The target was a transposase from Streptomycetaceae, with this sequence: MTITDTTQTVYDRISPELKAQLISMIREDFWPELTDDQGERGIRQVTAFLAVAASTTERMTPSLRVDLFWHALVLHTRHYAELCDTLGGFIHHTPDRGSGHSPADGRVAMLRTAEMIRSAGFDVDPEFWPVNGAADCTQSYAGCSDSPVAK

The starting minibinder had this sequence: SPPPSAEDLEIARAILFYFEVFYGGPENRNLPRYQATRAALAEMVERESAARDLLRVMREAGYYDPYVTRWALRRLNR

The two are predicted to dock like this:
């Protein structure tokens, strides 16, 4: 127990109230069918991503579903700033180098990122790191209302 | 036209913060387009411009962002 409890996780730093606000915002703005269980698991995935991102200089590419939770967290601006202070600095969104590359390059980078997260000791949730879904959340003007649902 | 509400001003501040997080990473913060846009948005926040105007400036500078735009407009259209 004590060997694994030496540091409060990023997930644990987000209050239950903020977790509820994130899930509500994502459901209302982007993902109408988001369940509370999916919301909880998405928060676990984005906080694992941020914890690993804070510990490395290697580039990390989130899945579209993890990226949605990251955007939502940033829009809670005061909380995101406080969280980044505890992590030692702002974690910026870096455009995927594959923005000038093929979809296969994006998928490889995303899967490498999922493996980095797993190697750091976090669970990787397959629903939030789909093999074919690295770019499944569209940036279309119609929004992402259908993308995070994965149907 | 009437001055922006307190909520409108908070949305504007959030747009600036969001812009800095997603477009101001180390690889981008020295680009002239980023610096000019960030400076314009920051001045607009200081002068209490309406959030819709910040979204317009971002778009005209080539920074169309559907997430922050959807988030902001849903709240401004209440």
């Amino acid at each position: 127990m004590t060997i694994t409890d030496t540091t409060q996780t990023v997930y644990d730093r987000i209050s239950p109230e903020l977790k509820a606000q994130l899930i509500s915002m994502i459901r209302e703005d982007f993902w109408p069918e988001l369940t509370d269980d999916q919301g909880e698991r998405g928060i676990r995935q984005v906080t694992a991503f941020l914890a690993v991102a804070a510990s490395t200089t290697e580039r990390m590419t989130p899945s579209l579903r993890v990226d949605l939770f990251w955007h939502a967290l940033v829009l809670h601006t005061r909380h995101y700033a406080e969280l980044c202070d505890t992590l030692g600095g702002f974690i910026h969104h870096t455009p995927d180098r594959g923005s000038g590359h093929s979809p296969a390059d994006g998928r490889v980078a995303m899967l490498r990122t999922a493996e980095m997260i797993r190697s750091a000791g976090f669970d990787v949730d397959p629903e939030f790191w789909p093999v074919n879904g690295a770019a499944d959340c569209t940036q279309s003007y119609a929004g992402c209302s259908d993308s995070p649902v994965a149907k | 036209s009437p001055p922006p509400s307190a909520e409108d001003l908070e949305i504007a501040r959030a747009i600036l913060f969001y812009f800095e997080v997603f477009y101001g990473g180390p690889e981008n913060r020295n680009l002239p387009r980023y610096q000019a846009t960030r400076a314009a948005l920051a001045e607009m926040v200081e002068r209490e411009s309406a959030a819709r105007d910040l979204l317009r400036v971002m778009r005209e500078a080539g920074y169309y962002d559907p997430y922050v735009t959807r988030w902001a407009l849903r709240r401004l259209n209440r």

Every structure and every effect on binding described here was a computed prediction, not a measurement.

The first trial changed the binder's F to L at position 22, in helix 1, and Y to I at position 67, in helix 4. The phenylalanine had rested against target H71, V74 and H93, and the tyrosine against target F30, L68 and H71. This variant was predicted to bind more strongly, and it became the template, the best design so far, on which further mutations were made. The leucine kept only target H93, and the isoleucine kept target F30 and H71. Binder Y18 picked up target V74, while binder R29 lost a hydrogen bond to target H92. These contacts did not readily explain the gain.

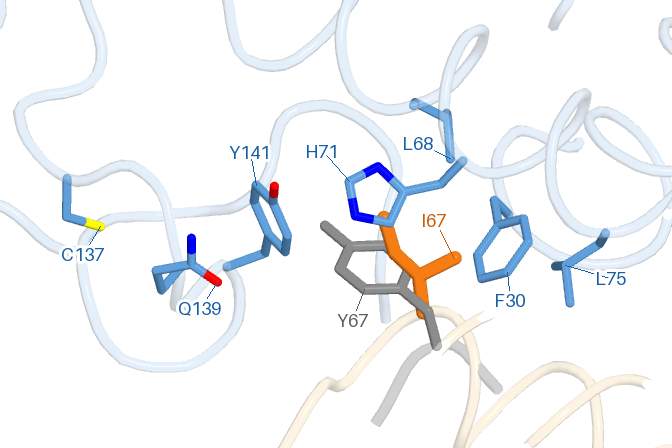
Y to I at position 67, with the old side chain gray, the new one orange, and target residues including F30, L68 and H71 blue. Dashes in these pictures mark polar contacts in a single prediction; the text follows the consensus of the predictions, so the two can differ.

Trial 2 changed Y to S at position 23, in helix 1, and R to G at position 74, in helix 4. The tyrosine had no lasting contact, while the arginine had a salt bridge to target D29 and a hydrogen bond to the backbone of target E28. Put simply, the pair was predicted to make the binder stick less tightly, and it was dropped. Neither new residue held the target, and the binder shifted. Removing a positive charge beside two acidic residues was a likely cause, although glycine could also have loosened the helix.

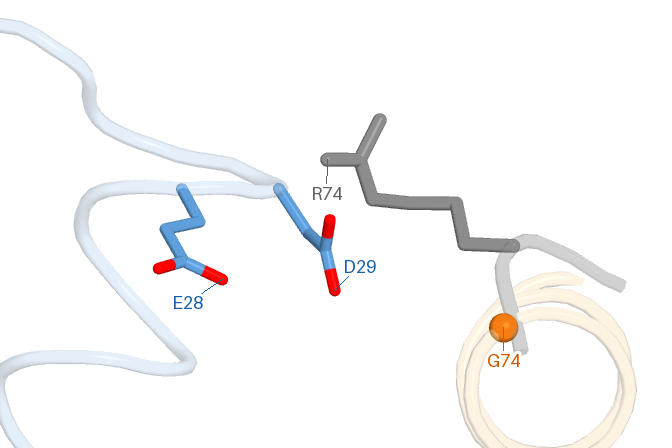
R to G at position 74, with target E28 and D29.

Trial 3 changed R to L at position 29, in a loop, and W to F at position 71, in helix 4. The arginine had grazed target H92, and the tryptophan had lain against target M25 and L75. The computed call was far worse, so the template stood. The leucine made no lasting contact, and the phenylalanine kept both of the tryptophan's partners. Elsewhere, binder Y18 lost target L75, binder R74 its hydrogen bond to target E28, and binder R75 its salt bridge to target D29. Perhaps the smaller ring seated the helix differently, though neither mutation was tried alone.

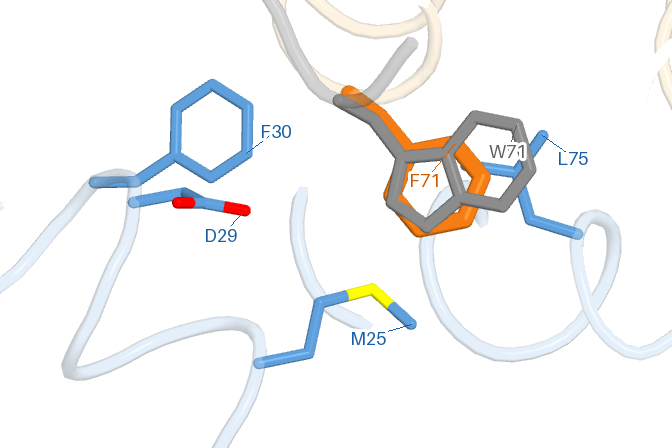
W to F at position 71, with target M25, D29, F30 and L75.

Trial 4 changed A to V at position 14, in helix 1, where the alanine had only just reached target T77. The predicted outcome for engagement of the target was an improvement, and the valine joined the template. It sat against both target L75 and T77, so its extra methyl groups probably filled space that alanine had left open.

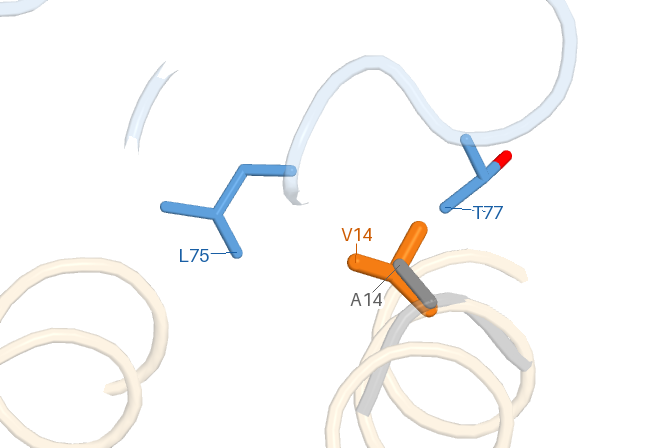
A to V at position 14, with target L75 and T77.

Trial 5 changed R to E at position 70 and R to Q at position 75, both in helix 4. The first arginine had leaned on target F30 and hydrogen-bonded to the backbone of target D29, and the second had formed a salt bridge with that aspartate. Next to the template, this variant was predicted to bind far worse, and it was set aside. The glutamate kept only target F30, the glutamine held nothing steadily, and binder R74 lost its hydrogen bond to target E28. Losing two positive charges and adding a negative one probably suited this acidic patch poorly.

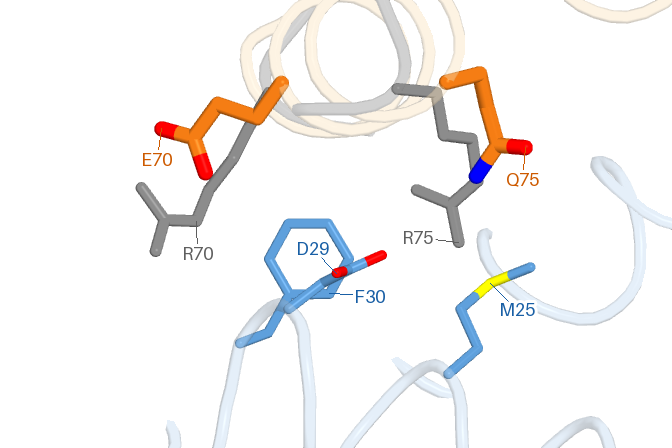
R to E at position 70 and R to Q at position 75, with target M25, D29 and F30.

Trial 6 changed I to F at position 67, where the isoleucine had touched target F30 and H71. The variant was modelled to bind less strongly, so isoleucine stayed. The ring kept both partners and added target L68, A72 and L75. Touching more of the target evidently did not mean fitting better, and the contacts alone did not explain the loss.

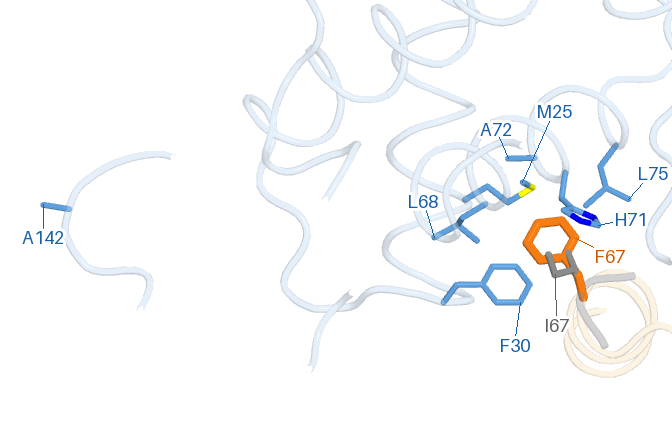
I to F at position 67, with target residues including F30, L68, H71, A72 and L75.

Trial 7 changed F to M at position 17, in helix 1, and R to Y at position 74. The phenylalanine had nestled among target V74, T77, Y80, A81 and F90, and the arginine had held target E28 and D29. Put simply, these mutations were expected to make the binder stick far less tightly, and neither was kept. The methionine missed target V74 and Y80, and the tyrosine merely rested on target E28, without the salt bridge or hydrogen bond. Poorer hydrophobic packing and lost charge pairing could both have contributed.

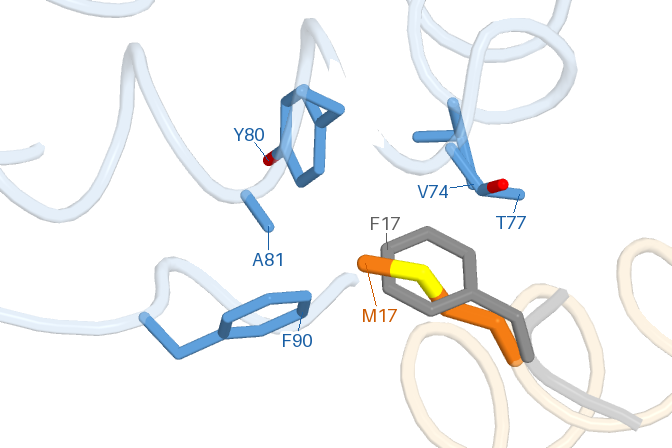
F to M at position 17, with target V74, T77, Y80, A81 and F90.

Trial 8 changed Y to A at position 18 and L to F at position 22, both in helix 1. In the template, the tyrosine had hydrogen-bonded to target H71 and touched target V74 and L75, while the leucine lay against the same histidine. The computed call was better, and this became the template. The alanine only brushed target V74, but the phenylalanine spread across target W70, H71, V74 and H93. Binder D65 now hydrogen-bonded to target H71 and binder I67 reached target Y141, though binder V21 lost target F90. Removing the tyrosine may have let its neighbours settle around the histidine.

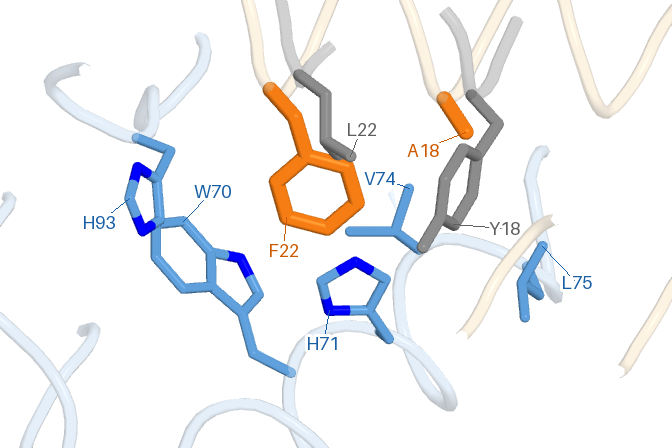
Y to A at position 18 and L to F at position 22, with target W70, H71, V74, L75 and H93.

Trial 9 changed R to I at position 78, the binder's C-terminal residue, which had formed a salt bridge with target E28. The predicted outcome was essentially no change, and the template stood. The isoleucine made no lasting contact, suggesting that a salt bridge at a presumably mobile chain end was worth little.

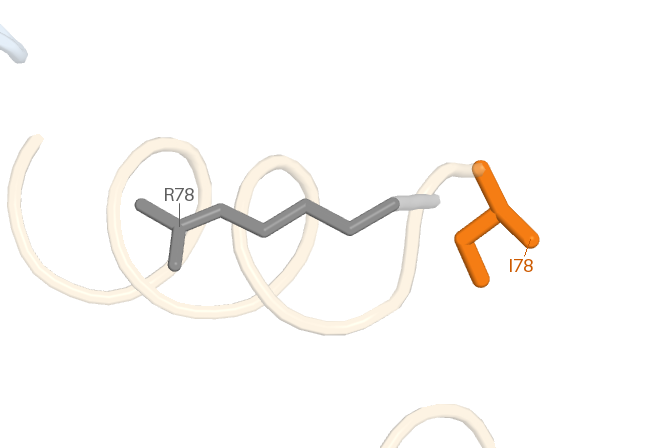
R to I at position 78, with the old binder laid onto the new pose and no target residue near enough to draw.

Trial 10 changed F to M at position 22 and I to Y at position 67. The phenylalanine had touched target W70, H71, V74 and H93, and the isoleucine target F30, L68, H71 and Y141. Next to the template, the variant was modelled to bind about equally well, and it was not adopted. The methionine lost target W70 and the tyrosine lost target Y141, while binder V21 regained target F90. Most of the packing survived, which probably explained the tie, and a ring at position 67 was evidently tolerable in this setting.

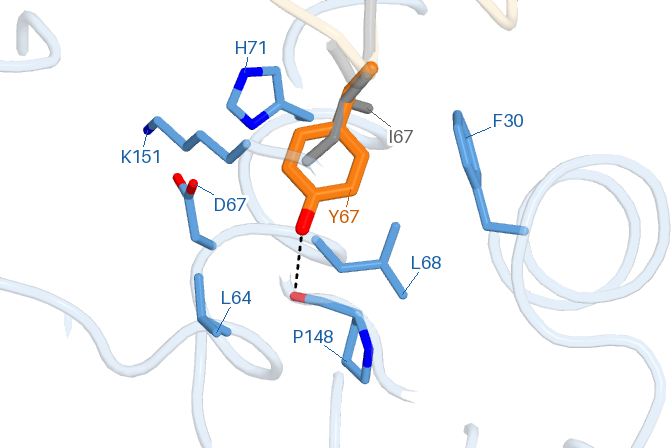
I to Y at position 67, with target residues including F30, L68 and H71.

Trial 11 changed F to S at position 17 and F to H at position 22. The first ring had sat among target V74, T77, Y80, A81 and F90, and the second against target W70, H71, V74 and H93. This variant was predicted to bind less strongly and was dropped. The serine reached only target T77, which binder V14 no longer touched. The new histidine kept target H71 and H93, hydrogen-bonding to the former. Leaving a largely hydrophobic pocket to a small polar serine seemed the likelier cost, though it was not isolated.

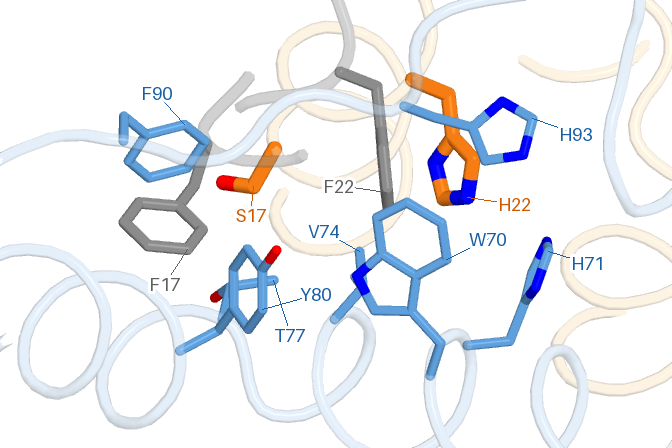
F to S at position 17 and F to H at position 22, with target residues including H71, T77, Y80, F90 and H93.

Trial 12 changed V to R at position 14 and F to Y at position 17. The valine had touched target L75 and T77, and the phenylalanine had filled the pocket by target Y80 and F90. Put simply, the binder was predicted to stick much as before, so the template stood. The arginine kept both of the valine's partners and hydrogen-bonded to the backbone of target L75. The tyrosine stayed in the pocket and hydrogen-bonded to the backbone of target A81. Arginine's hydrocarbon stem and tyrosine's ring probably preserved the packing, with no net gain from the new bonds.

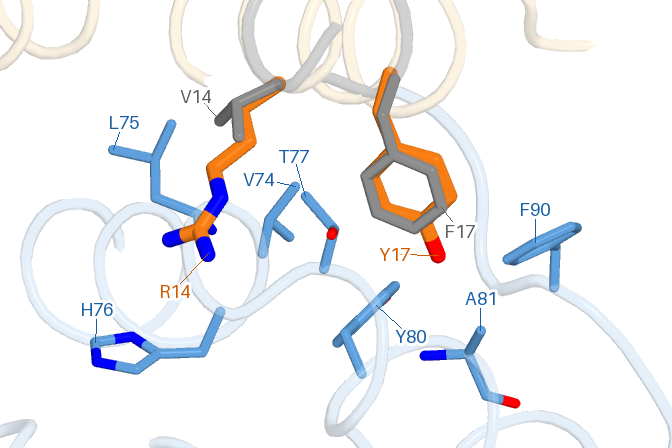
V to R at position 14 and F to Y at position 17, with target residues including L75, T77, Y80, A81 and F90.

Trial 13 changed R to K at position 74 and R to D at position 78. Those arginines had formed salt bridges with target D29 and E28, respectively. The computed call was no real difference, and the template was unchanged. The new aspartate held nothing steadily and binder I67 lost target Y141, but the lysine reproduced both the bridge to target D29 and the hydrogen bond to the backbone of target E28. Either long, positive side chain apparently served at position 74.

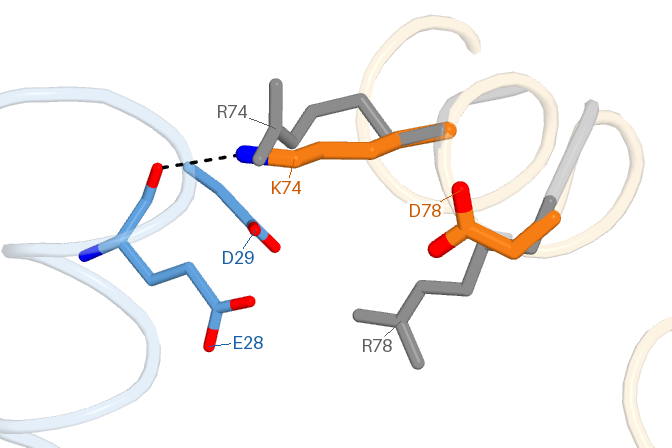
R to K at position 74 and R to D at position 78, with target E28 and D29.

Trial 14 changed F to R at position 22 and V to P at position 68, in helix 4. The phenylalanine had covered target W70, H71, V74 and H93, while the valine had skimmed target H71 and L75. The predicted outcome for engagement was a large loss, and the variant was discarded. It could not be placed reliably on the target, so there were no contacts to interpret. Proline, which lacks a backbone amide hydrogen, may have disrupted the helix, and the arginine may also have been hard to accommodate.

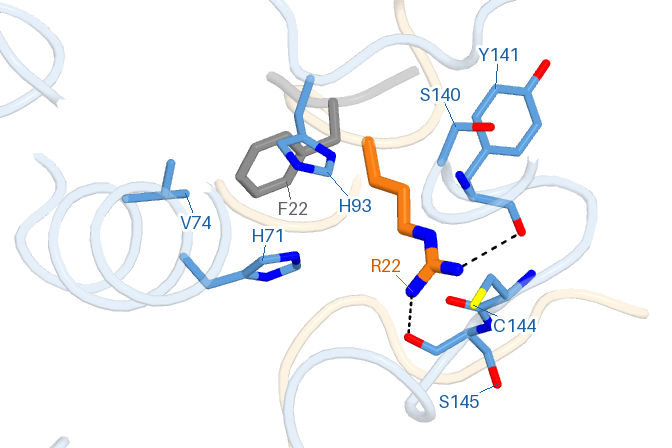
F to R at position 22, with target residues including H71, V74 and H93.

Trial 15 changed F to E at position 22, replacing that same ring against target W70, H71, V74 and H93. The variant was predicted to bind about as strongly, and the template stood. The glutamate touched only target H93, so the ring's broad contacts appeared dispensable. That suggested, without proving, that the gain in trial 8 owed more to position 18.

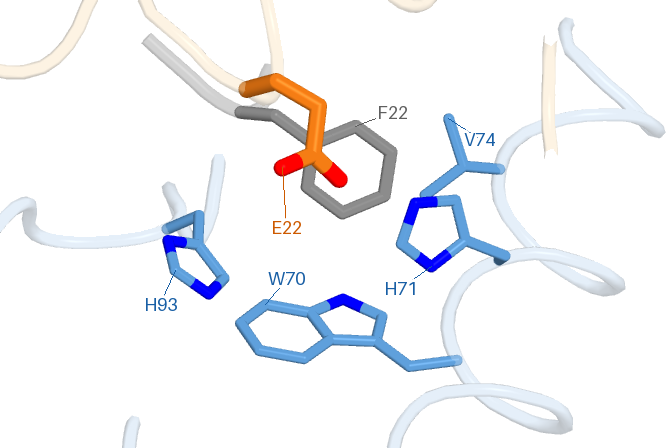
F to E at position 22, with target W70, H71, V74 and H93.

Trial 16 changed E to S at position 27, a loop residue in glancing contact with target R59, T94 and P95. Put simply, the binder was expected to stick much as before, and the mutation was not kept. The serine only grazed target P95, so there had probably been little to lose at this rim.

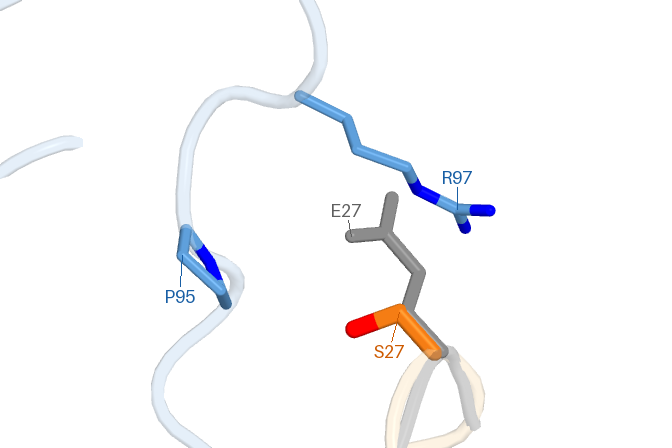
E to S at position 27, with the old binder laid onto the new pose and target P95 and R97 drawn.

Trial 17 changed G to T at position 24, in helix 1, and E to V at position 27. The glycine had brushed target H92, and the glutamate target R59, T94 and P95. The computed call was no real difference, so the template stood. The binder shifted, with backbone hydrogen bonds linking the threonine to target H92 and the valine to target D96, while binder F22 lost target H93. These rearrangements along a target loop apparently brought no net benefit.

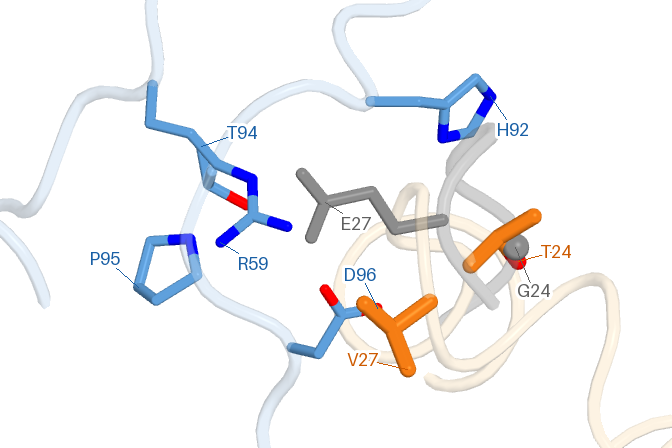
G to T at position 24 and E to V at position 27, with target R59, H92, T94, P95 and D96.

Trial 18 changed F to I at position 22 and R to I at position 70. The ring had met target W70, H71, V74 and H93, and the arginine target F30 and the backbone of target D29. The predicted outcome was essentially no change, and neither mutation was kept. Binder I22 touched target H93 and P95, binder I70 kept target F30 without the hydrogen bond, and binder V21 regained target F90. Position 70 thus seemed not to need a positive charge, which pointed to the added glutamate or the loss of binder R75 as the trouble in trial 5.

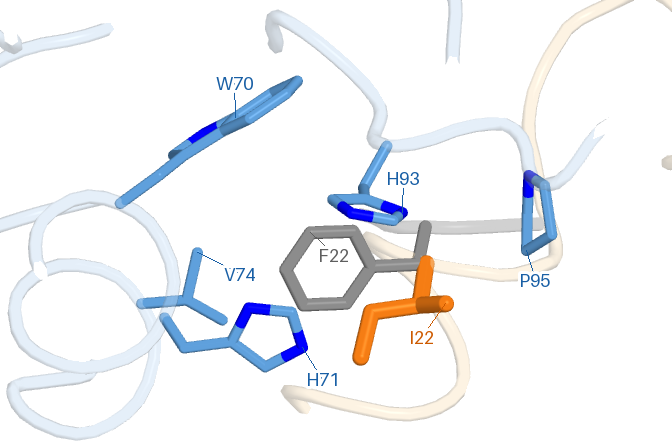
F to I at position 22, with target W70, H71, V74, H93 and P95.

The best design overall was the template from trial 8, predicted to bind far better than the start. It carried A to V at position 14, Y to A at position 18 and Y to I at position 67, with position 22 back at phenylalanine.

Its sequence was: SPPPSAEDLEIARVILFAFEVFYGGPENRNLPRYQATRAALAEMVERESAARDLLRVMREAGYYDPIVTRWALRRLNR

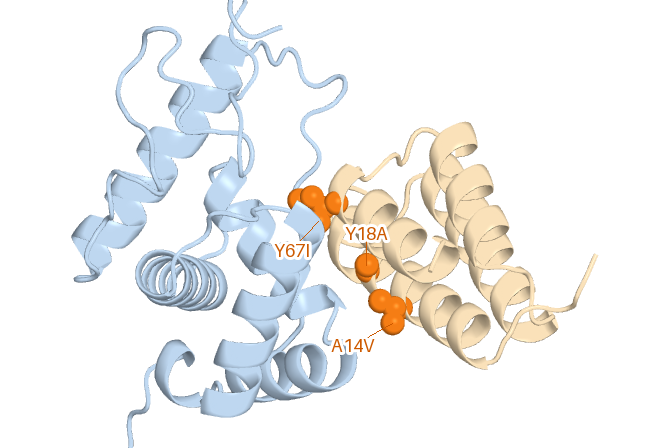
The whole final complex, with the target pale blue, the binder pale orange, and side chains that differ from the start as orange spheres.

So what did this target want from a binder? On helix 1, the predictions favored an aromatic ring, F or Y, at position 17, in the pocket of target V74, T77, Y80, A81 and F90. They favored something larger than alanine at position 14, to reach target L75 and T77, and probably a small residue at position 18, with binder D65 bonding to target H71. Binder E20 and V21 supplied backbone hydrogen bonds to target H92. Binder positions 27 and 78 were forgiving, and position 22 accepted several side chains despite its many contacts.

On helix 4, the predictions favored isoleucine at position 67 against target F30 and H71, with tyrosine tolerated, and tryptophan at position 71 against target M25 and L75. They also favored positive charge facing target E28 and D29, from R or K at position 74 and probably R at position 75. Phenylalanine at position 67 was disfavored on its own. The other cautions came from paired mutations and were less certain: the predictions argued against giving up the ring at position 17, shrinking the one at position 71, putting proline into helix 4, and stripping or reversing the charge that faced the target's acidic patch.